# Side-chain recognition between a minibinder and a DUF4252 protein

Target, a DUF4252 domain-containing protein from Bacteroidaceae: MKRMYILGALLWLCSFVTYAQENLFDRFSEMEGVTSVYVSKAMFSMMSDIKVDGLQLEGIGQKLESLQVLNSEKASVIQKLREAVTGFTPKHGYESLVRVRDDGEKVDILLKKHSNSINEFVVLADEPKEFTLIVITGRMSLQDIQDIIGEKKHK

Starting binder: MKKKKRKKALKAITTAVKALVDAVKDFKKENENGDGGSDDLIEAFPAIIEAIVDLLSVIAEVVKDDND

Predicted complex (target, then binder):
Amino acid sequence: MKRMYILGALLWLCSFVTYAQENLFDRFSEMEGVTSVYVSKAMFSMMSDIKVDGLQLEGIGQKLESLQVLNSEKASVIQKLREAVTGFTPKHGYESLVRVRDDGEKVDILLKKHSNSINEFVVLADEPKEFTLIVITGRMSLQDIQDIIGEKKHK
Amino acid sequence: MKKKKRKKALKAITTAVKALVDAVKDFKKENENGDGGSDDLIEAFPAIIEAIVDLLSVIAEVVKDDND
């Protein structure tokens, strides 16, 4: 009897999910009307090791480490996403690279520099009928990208 | 930023964003239709990488133009 209560309590504790620390992607990935994809560092590394013909992993592509995408065209979900996306601020280390507003369309592009030369690029595209959040991490700076573009134009 | 430059920047970024979203949707569709086969993922993955690089390139161009 007492041992069964202890075992039951341990199983209950193990099933106690700390969903209070749920991130934005975990929260929205299972909603109807949401397209969500997470490409992990392990996935990028695995594809690089396979060396598949037709992969163009030159320059910037070889420095990619993760991708997260959330997209919705469902009005009720878009409204929830607009209310939930509040953490991409200077207080959290995000620097605004681009802030464009025109005729109800909103784009914000932000950069957060991490340790170990990893940069995080955040793209928020908020349109009347479509909301997209893209988070890209990699071992490249904005200057690295600009240098590659400049090289191609001058060939 | 002038209105004409703002509209051009907005269109360039949203076009690249939609291209990446489409590549991601195709990747998910291949994953659902395949029986978890790695060949389907390998074929869809290059499009995602190309769309990421294109989006980053557009961002870099918009930032460069804004600094003029």
């Amino acid at each position: 009897m007492k041992r069964m209560y202890i075992l039951g309590a341990l199983l209950w504790l193990c099933s106690f999910v700390t969903y209070a620390q749920e991130n934005l992607f975990d929260r929205f990935s299972e909603m109807e009307g949401v397209t969500s994809v997470y490409v992990s560092k392990a996935m990028f590394s695995m594809m690089s090791d396979i060396k598949v013909d037709g992969l163009q992993l030159e320059g910037i592509g070889q420095k990619l480490e993760s991708l997260q995408v959330l997209n919705s065209e469902k009005a009720s979900v878009i409204q929830k996403l607009r209310e939930a996306v509040t953490g991409f601020t200077p207080k959290h280390g995000y620097e605004s690279l681009v802030r464009v507003r025109d005729d109800g369309e909103k784009v914000d592009i932000l950069l957060k520099k991490h340790s170990n030369s990893i940069n995080e690029f955040v793209v928020l595209a908020d349109e009347p009928k479509e909301f997209t959040l893209i988070v890209i991490t990699g071992r490249m700076s904005l200057q690295d990208i600009q240098d590659i573009i400049g090289e191609k134009k001058h060939k | 930023m002038k209105k004409k430059k703002r509209k051009k920047a907005l269109k360039a970024i949203t076009t690249a964003v939609k291209a990446l979203v489409d590549a991601v949707k195709d990747f998910k569709k291949e994953n659902e239709n395949g029986d978890g086969g790695s060949d389907d993922l390998i074929e869809a993955f290059p499009a995602i990488i190309e769309a990421i690089v294109d989006l980053l390139s557009v961002i870099a161009e918009v930032v460069k133009d804004d600094n003029d």

All structures and outcomes here were computed, and none was confirmed by experiment.

## The nonpolar faces of the binder's helices

The first step put lysine in place of Pro46 and Glu61, glutamine in place of Leu55 and leucine in place of Ala60. A large predicted loss followed. Binder Leu55 had rested on target Ile134, and Ala60 on target Ile145 and Gln146. Added polarity or crowding may have spoiled that fit, but the variant could not be placed reliably.

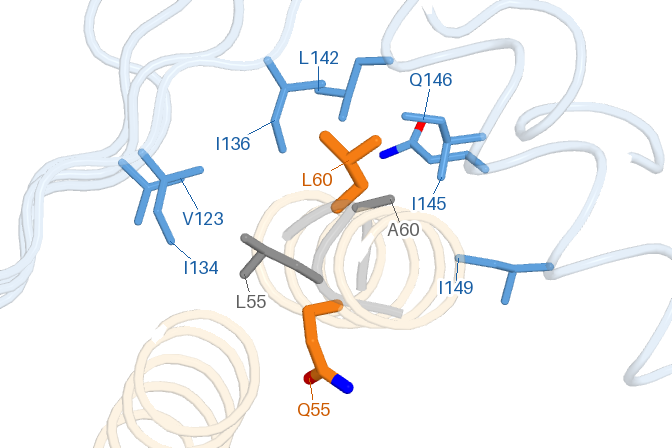
Leucine in place of Ala60 and glutamine in place of Leu55, overlaid on the earlier pose near target Ile134, Ile145 and Gln146, with old side chains gray, new ones orange and target residues blue. Throughout, dashed lines are the polar contacts of just the one model drawn; a bond that most other predictions lack is treated as absent in the text.

Glutamate in place of Val21, leucine in place of Phe45 and methionine in place of Ile59 brought a large predicted loss. Binder Glu21 hydrogen-bonded to target Thr132 but lay near target Glu130, a plausible source of repulsion. The leucine gave up target Phe44, while the methionine reached further, to target Phe121 and Leu142.

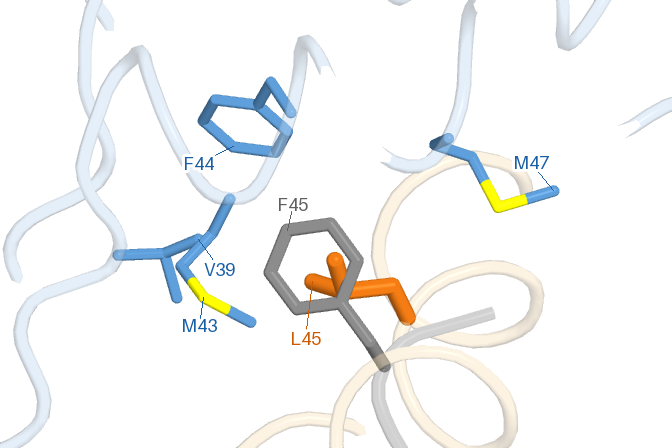
Leucine in place of Phe45, beside target Val39, Met43, Phe44 and Met47.

With isoleucine in place of Leu10, valine in place of Ile13 and threonine in place of Ile59, the result was a predicted loss. Binder positions 10 and 13 both lost target Val107, and the latter also left target Ile109. Threonine brought a hydroxyl among nonpolar side chains, probably a poor match.

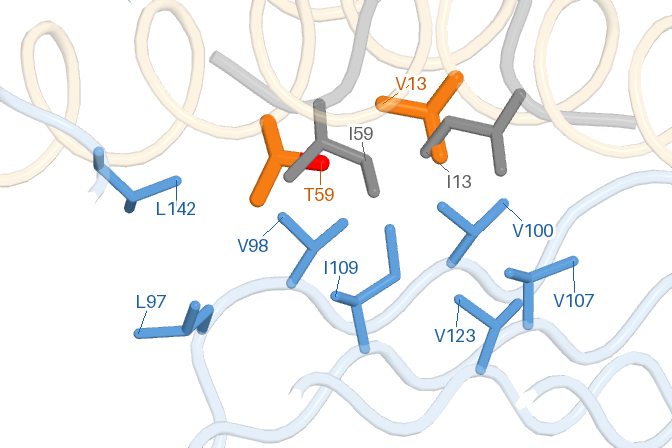
Threonine in place of Ile59 and valine in place of Ile13, near target Val98, Val107 and Ile109.

The next step tried isoleucine in place of Val17, methionine in place of Lys25, leucine in place of Phe45 and glutamate in place of Lys64. The prediction hardly moved. New contacts, binder Ile17 with target Val123 and binder Glu64 with target Gln146, perhaps offset the leucine's reduced coverage and the lost salt bridge from Lys25 to target Glu73.

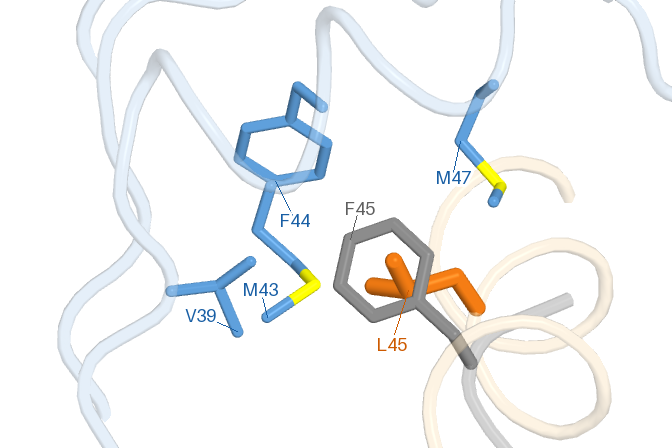
Leucine in place of Phe45, with target Val39, Met43, Phe44 and Met47.

Threonine in place of Val24, valine in place of Lys25 and methionine in place of Ile42 left the prediction essentially level. Threonine, shaped like valine, kept target Val37 and Val69, and methionine traded target Val52 for Met47 and Ile50. The bridge to target Glu73 again seemed dispensable.

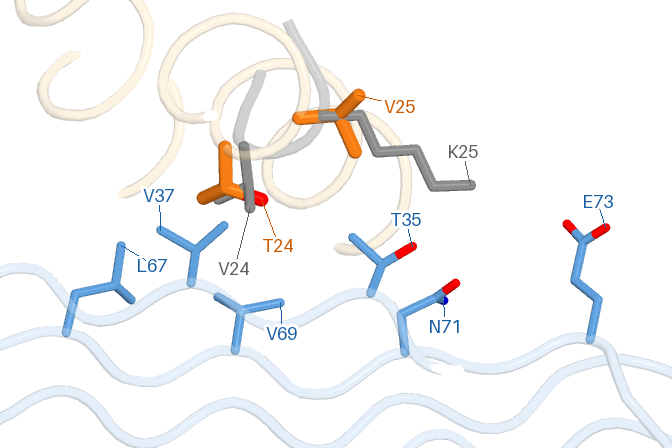
Threonine in place of Val24 and valine in place of Lys25, near target Thr35, Val37, Val69 and Glu73.

## The target's Gln146 and the edges of the site

Isoleucine in place of Lys25, alanine in place of Pro46, aspartate in place of Ser57 and asparagine in place of Glu61 produced a predicted gain. Binder Asp57 and Asn61 both formed new hydrogen bonds to target Gln146, whose amide can donate and accept them. Ile25 and Ala46 only grazed the target, though removing proline may have steadied the binder's second helix. No substitution was isolated, and all were carried forward in the current lead.

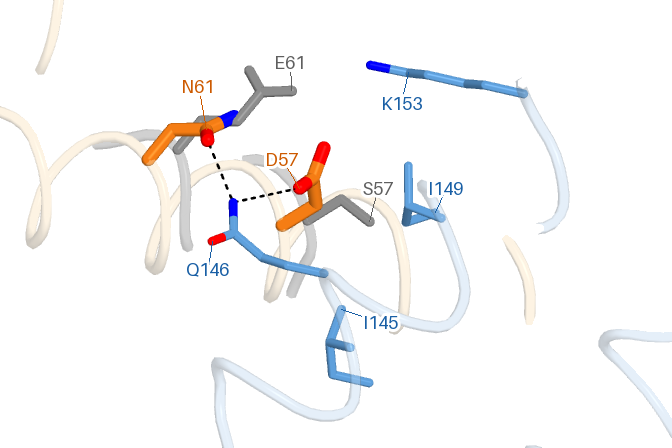
Aspartate in place of Ser57 and asparagine in place of Glu61, beside target Gln146 and Ile149.

Lysine in place of Leu10, alanine in place of Val24 and valine in place of Ile49 made no appreciable predicted difference. Binder Lys10 lost target Val107 but formed salt bridges with target Asp102 and Glu105, suggesting that this acidic edge could accommodate a positive charge. Alanine still touched target Val37, and valine kept target Leu57.

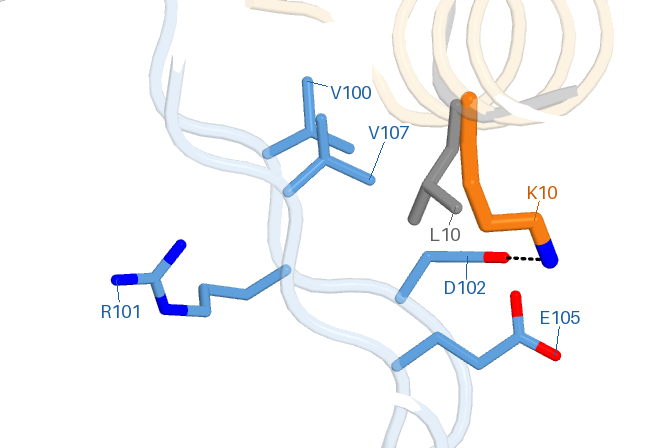
Lysine in place of Leu10, near target Val100, Asp102, Glu105 and Val107.

A step with glutamate in place of Lys28, alanine in place of Ile49 and isoleucine in place of Lys64 gave a predicted loss. Glutamate could not replace the lysine's hydrogen bond to the backbone of target Ser36. Alanine lost target Phe44 and Ile60; valine had done so without evident cost, but alanine may have left a larger gap. Binder position 64 remained marginal.

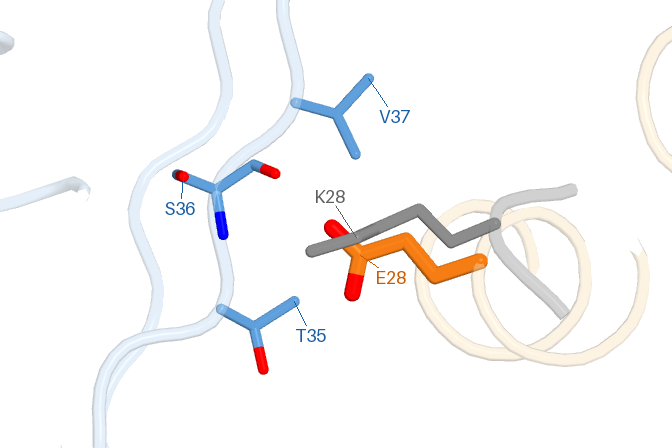
Glutamate in place of Lys28, beside target Thr35, Ser36 and Val37.

Glutamine in place of Arg6, leucine in place of Val21 and tyrosine in place of Phe45 were neutral in the prediction. Glutamine lost the salt bridge to target Asp102 but preserved the hydrogen bond to the backbone of target Arg101. Leucine stayed against target Asn71, and tyrosine against target Phe44 and Met47.

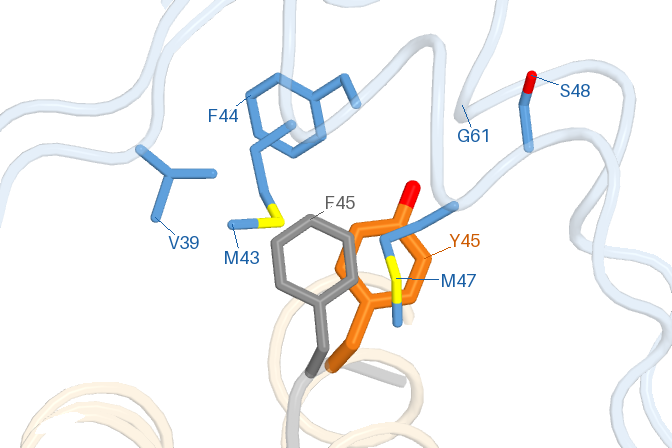
Tyrosine in place of Phe45, near target Met43, Phe44 and Met47.

## Where the target's strands meet its helices

Isoleucine in place of Leu10, valine in place of Asp57 and tyrosine in place of Ile59 caused a large predicted loss. Valine removed a hydrogen bond to target Gln146, and isoleucine lost target Glu105 and Val107. Tyrosine reached target Leu97, Phe121 and Ile145, yet binder Ala60 lost its own contacts, as though the ring had wedged the surfaces apart.

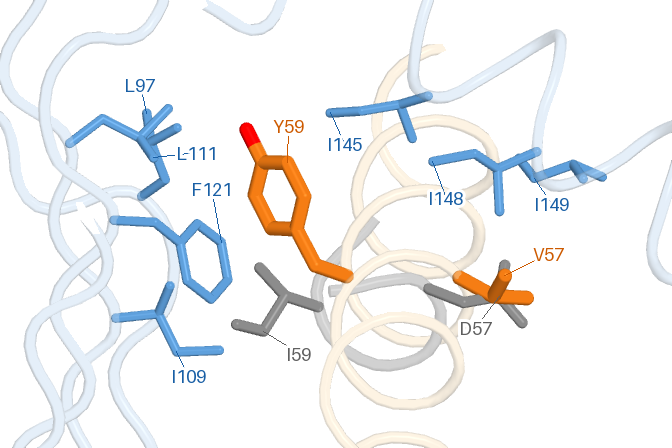
Tyrosine in place of Ile59 and valine in place of Asp57, near target Ile109, Phe121, Ile145 and Ile149.

The following step combined lysine in place of Ile13, arginine in place of Leu20, and leucine in place of Val17 and Ala60. The predicted loss was large, and no dependable binding arrangement emerged. Binder Ile13 had lain against target Val107 and Ile109, and Leu20 against target Ile134. Burying charges on such nonpolar strands would probably be costly.

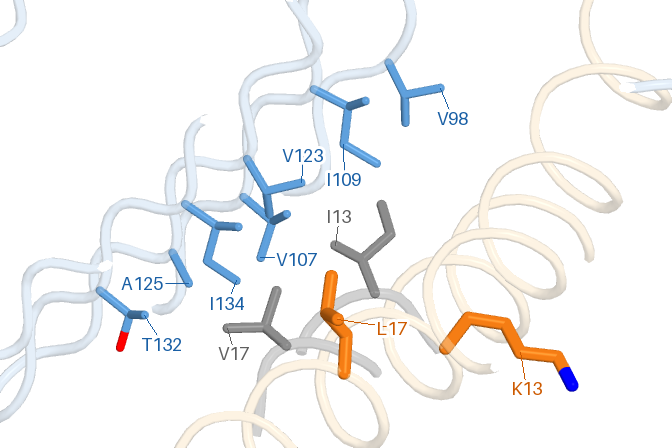
Leucine in place of Val17 and lysine in place of Ile13, near target Val107, Ile109, Thr132 and Ile134.

Threonine in place of Ile13, isoleucine in place of Val53 and glutamate in place of Ala60 led to a predicted loss. Like valine earlier, threonine exchanged target Val107 and Ile109 for Val98. Binder Ile53 lost target Ile149, and the glutamate set a charge against nonpolar target Leu142.

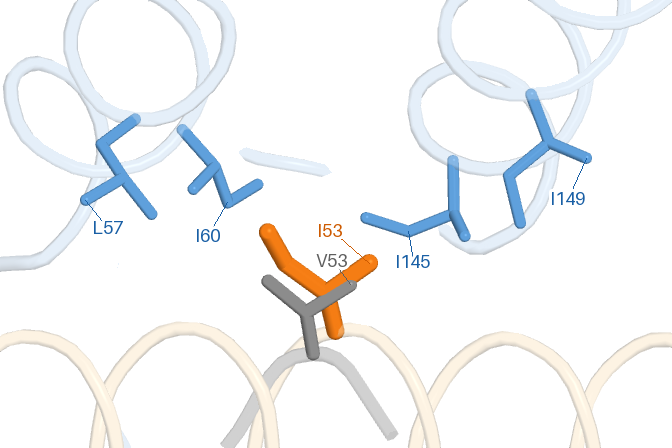
Isoleucine in place of Val53, near target Leu57, Ile60 and Ile149.

Phenylalanine in place of Met1, isoleucine in place of Thr14, tyrosine in place of Leu41 and threonine in place of Ile42 resulted in a predicted loss. The contacts did not explain it. Binder Ile14 gained target Val107 and Glu127, Tyr41 and Thr42 both engaged target Met47, and the binder's first residue still had no lasting partner.

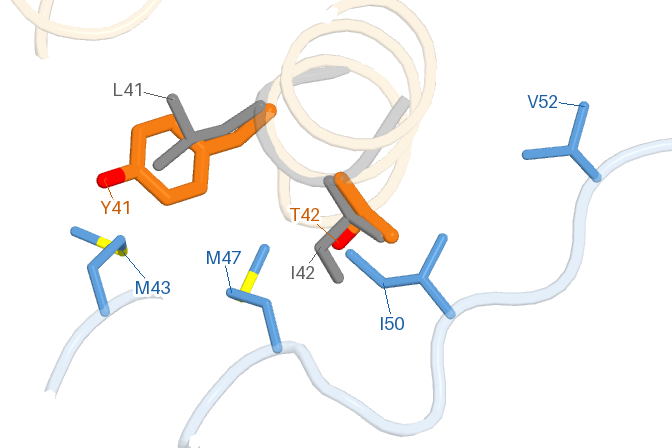
Threonine in place of Ile42 and tyrosine in place of Leu41, near target Met47 and Ile50.

Another step put proline in place of Leu20, phenylalanine in place of Leu55 and Ala60, and arginine in place of Lys64. It incurred a large predicted loss. Proline, which tends to disrupt helices, nearly let go of target Ile134, and the arginine found no partner. The rings met target Ile109 and Ile145, among others, but the binder shifted and its Arg6 lost target Arg101 and Asp102, suggesting too much bulk.

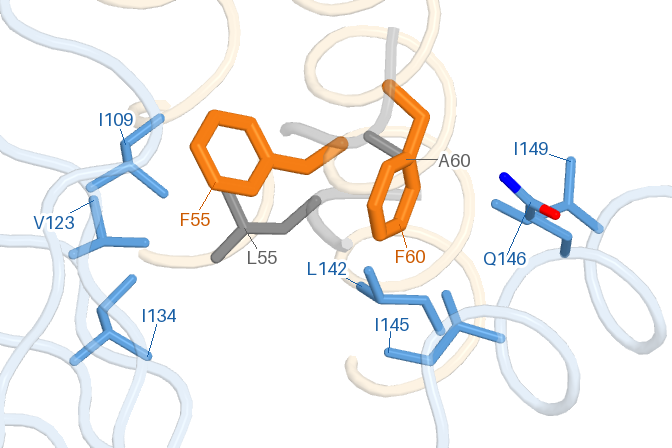
Phenylalanine in place of Ala60 and Leu55, near target Ile109, Val123, Leu142 and Ile145.

Methionine in place of Leu55, lysine in place of Ala60 and phenylalanine in place of Lys64 registered a predicted loss. Methionine settled more closely against target Val123 and Ile134, and the phenylalanine made no stable contact. Binder Lys60 and its neighbor Ile59 both lost target Leu142, consistent with position 60 having little spare room.

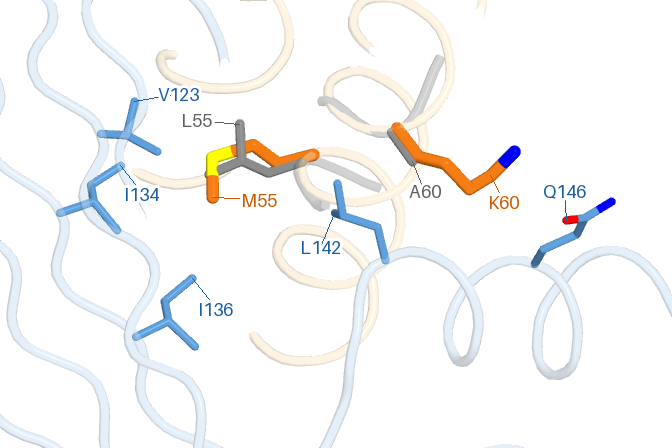
Lysine in place of Ala60 and methionine in place of Leu55, near target Val123, Ile134, Leu142 and Gln146.

## The target's acidic rim and the patch around its Phe44

Lysine in place of Thr14, isoleucine in place of Val17, glutamine in place of Ile42 and valine in place of Ile49 yielded neither predicted gain nor loss. Binder Lys14 paired with target Glu105 and Glu127, but binder Lys18 lost Glu127, so the charges may partly have traded roles. Isoleucine added target Val123, glutamine added target Met47, and valine gave up target Ile60.

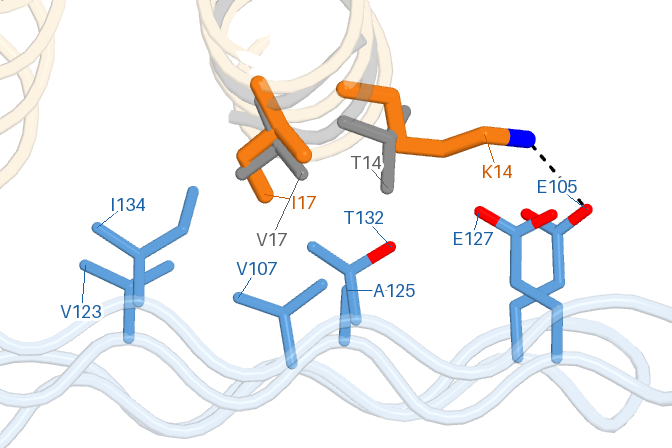
Isoleucine in place of Val17 and lysine in place of Thr14, near target Glu105, Val123 and Glu127.

Leucine in place of Phe45, valine in place of Ile49 and isoleucine in place of Asp66 delivered a predicted gain. Binder Ile66 met target Val98, where aspartate had made no regular contact. Valine added target Leu64, and as leucine withdrew from target Val39, binder Phe27 took up that contact. The leucine and valine had each appeared in neutral steps, so the gain may have come from Ile66 or from the combination. All were kept.

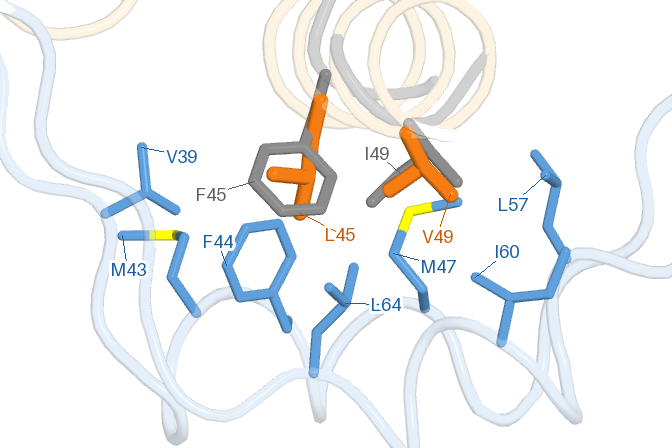
Leucine in place of Phe45 and valine in place of Ile49, near target Met43, Phe44, Leu57 and Leu64.

## The whole interface

This design was the best overall, a large predicted gain over the start, with a confidently modelled interface. It retained binder Ile25, Leu45, Ala46, Val49, Asp57, Asn61 and Ile66.

Final binder: MKKKKRKKALKAITTAVKALVDAVIDFKKENENGDGGSDDLIEALAAIVEAIVDLLDVIANVVKDIND

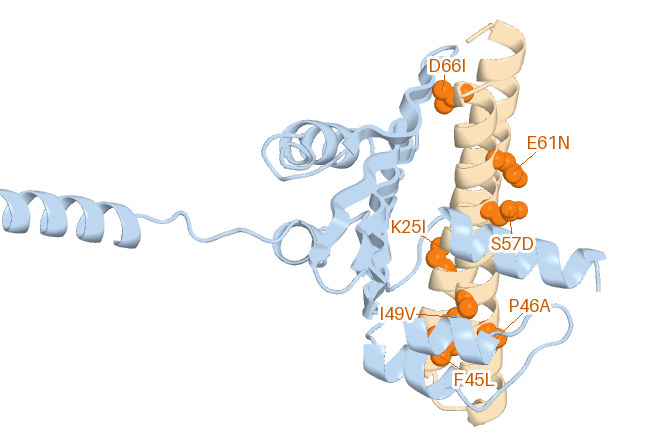
The final complex, with the target pale blue, the binder pale orange and side chains that differ from the start as orange spheres.

The predictions favored a closely fitted aliphatic face. Binder Ile13, Val17, Leu20 and Ile59 covered the target's strands around Val107, Ile109 and Ile134. Binder Leu45, Val49 and Ile52 surrounded target Phe44, Leu56 and Ala60 met target Leu142, and Ile66 extended the face to target Val98. Polar groups suited the margins: binder Asp57 and Asn61 at target Gln146, and basic residues facing target Asp102, Glu127 and Glu130, although extra salt bridges brought no evident gain.

Because substitutions came in groups, the cautions remained inferences. The predictions disfavored enlarging binder Ala60 or replacing Ile13, Leu20 or Ile59, above all with bulky rings, buried charges or proline, and placing an acid at binder position 21, near target Glu130.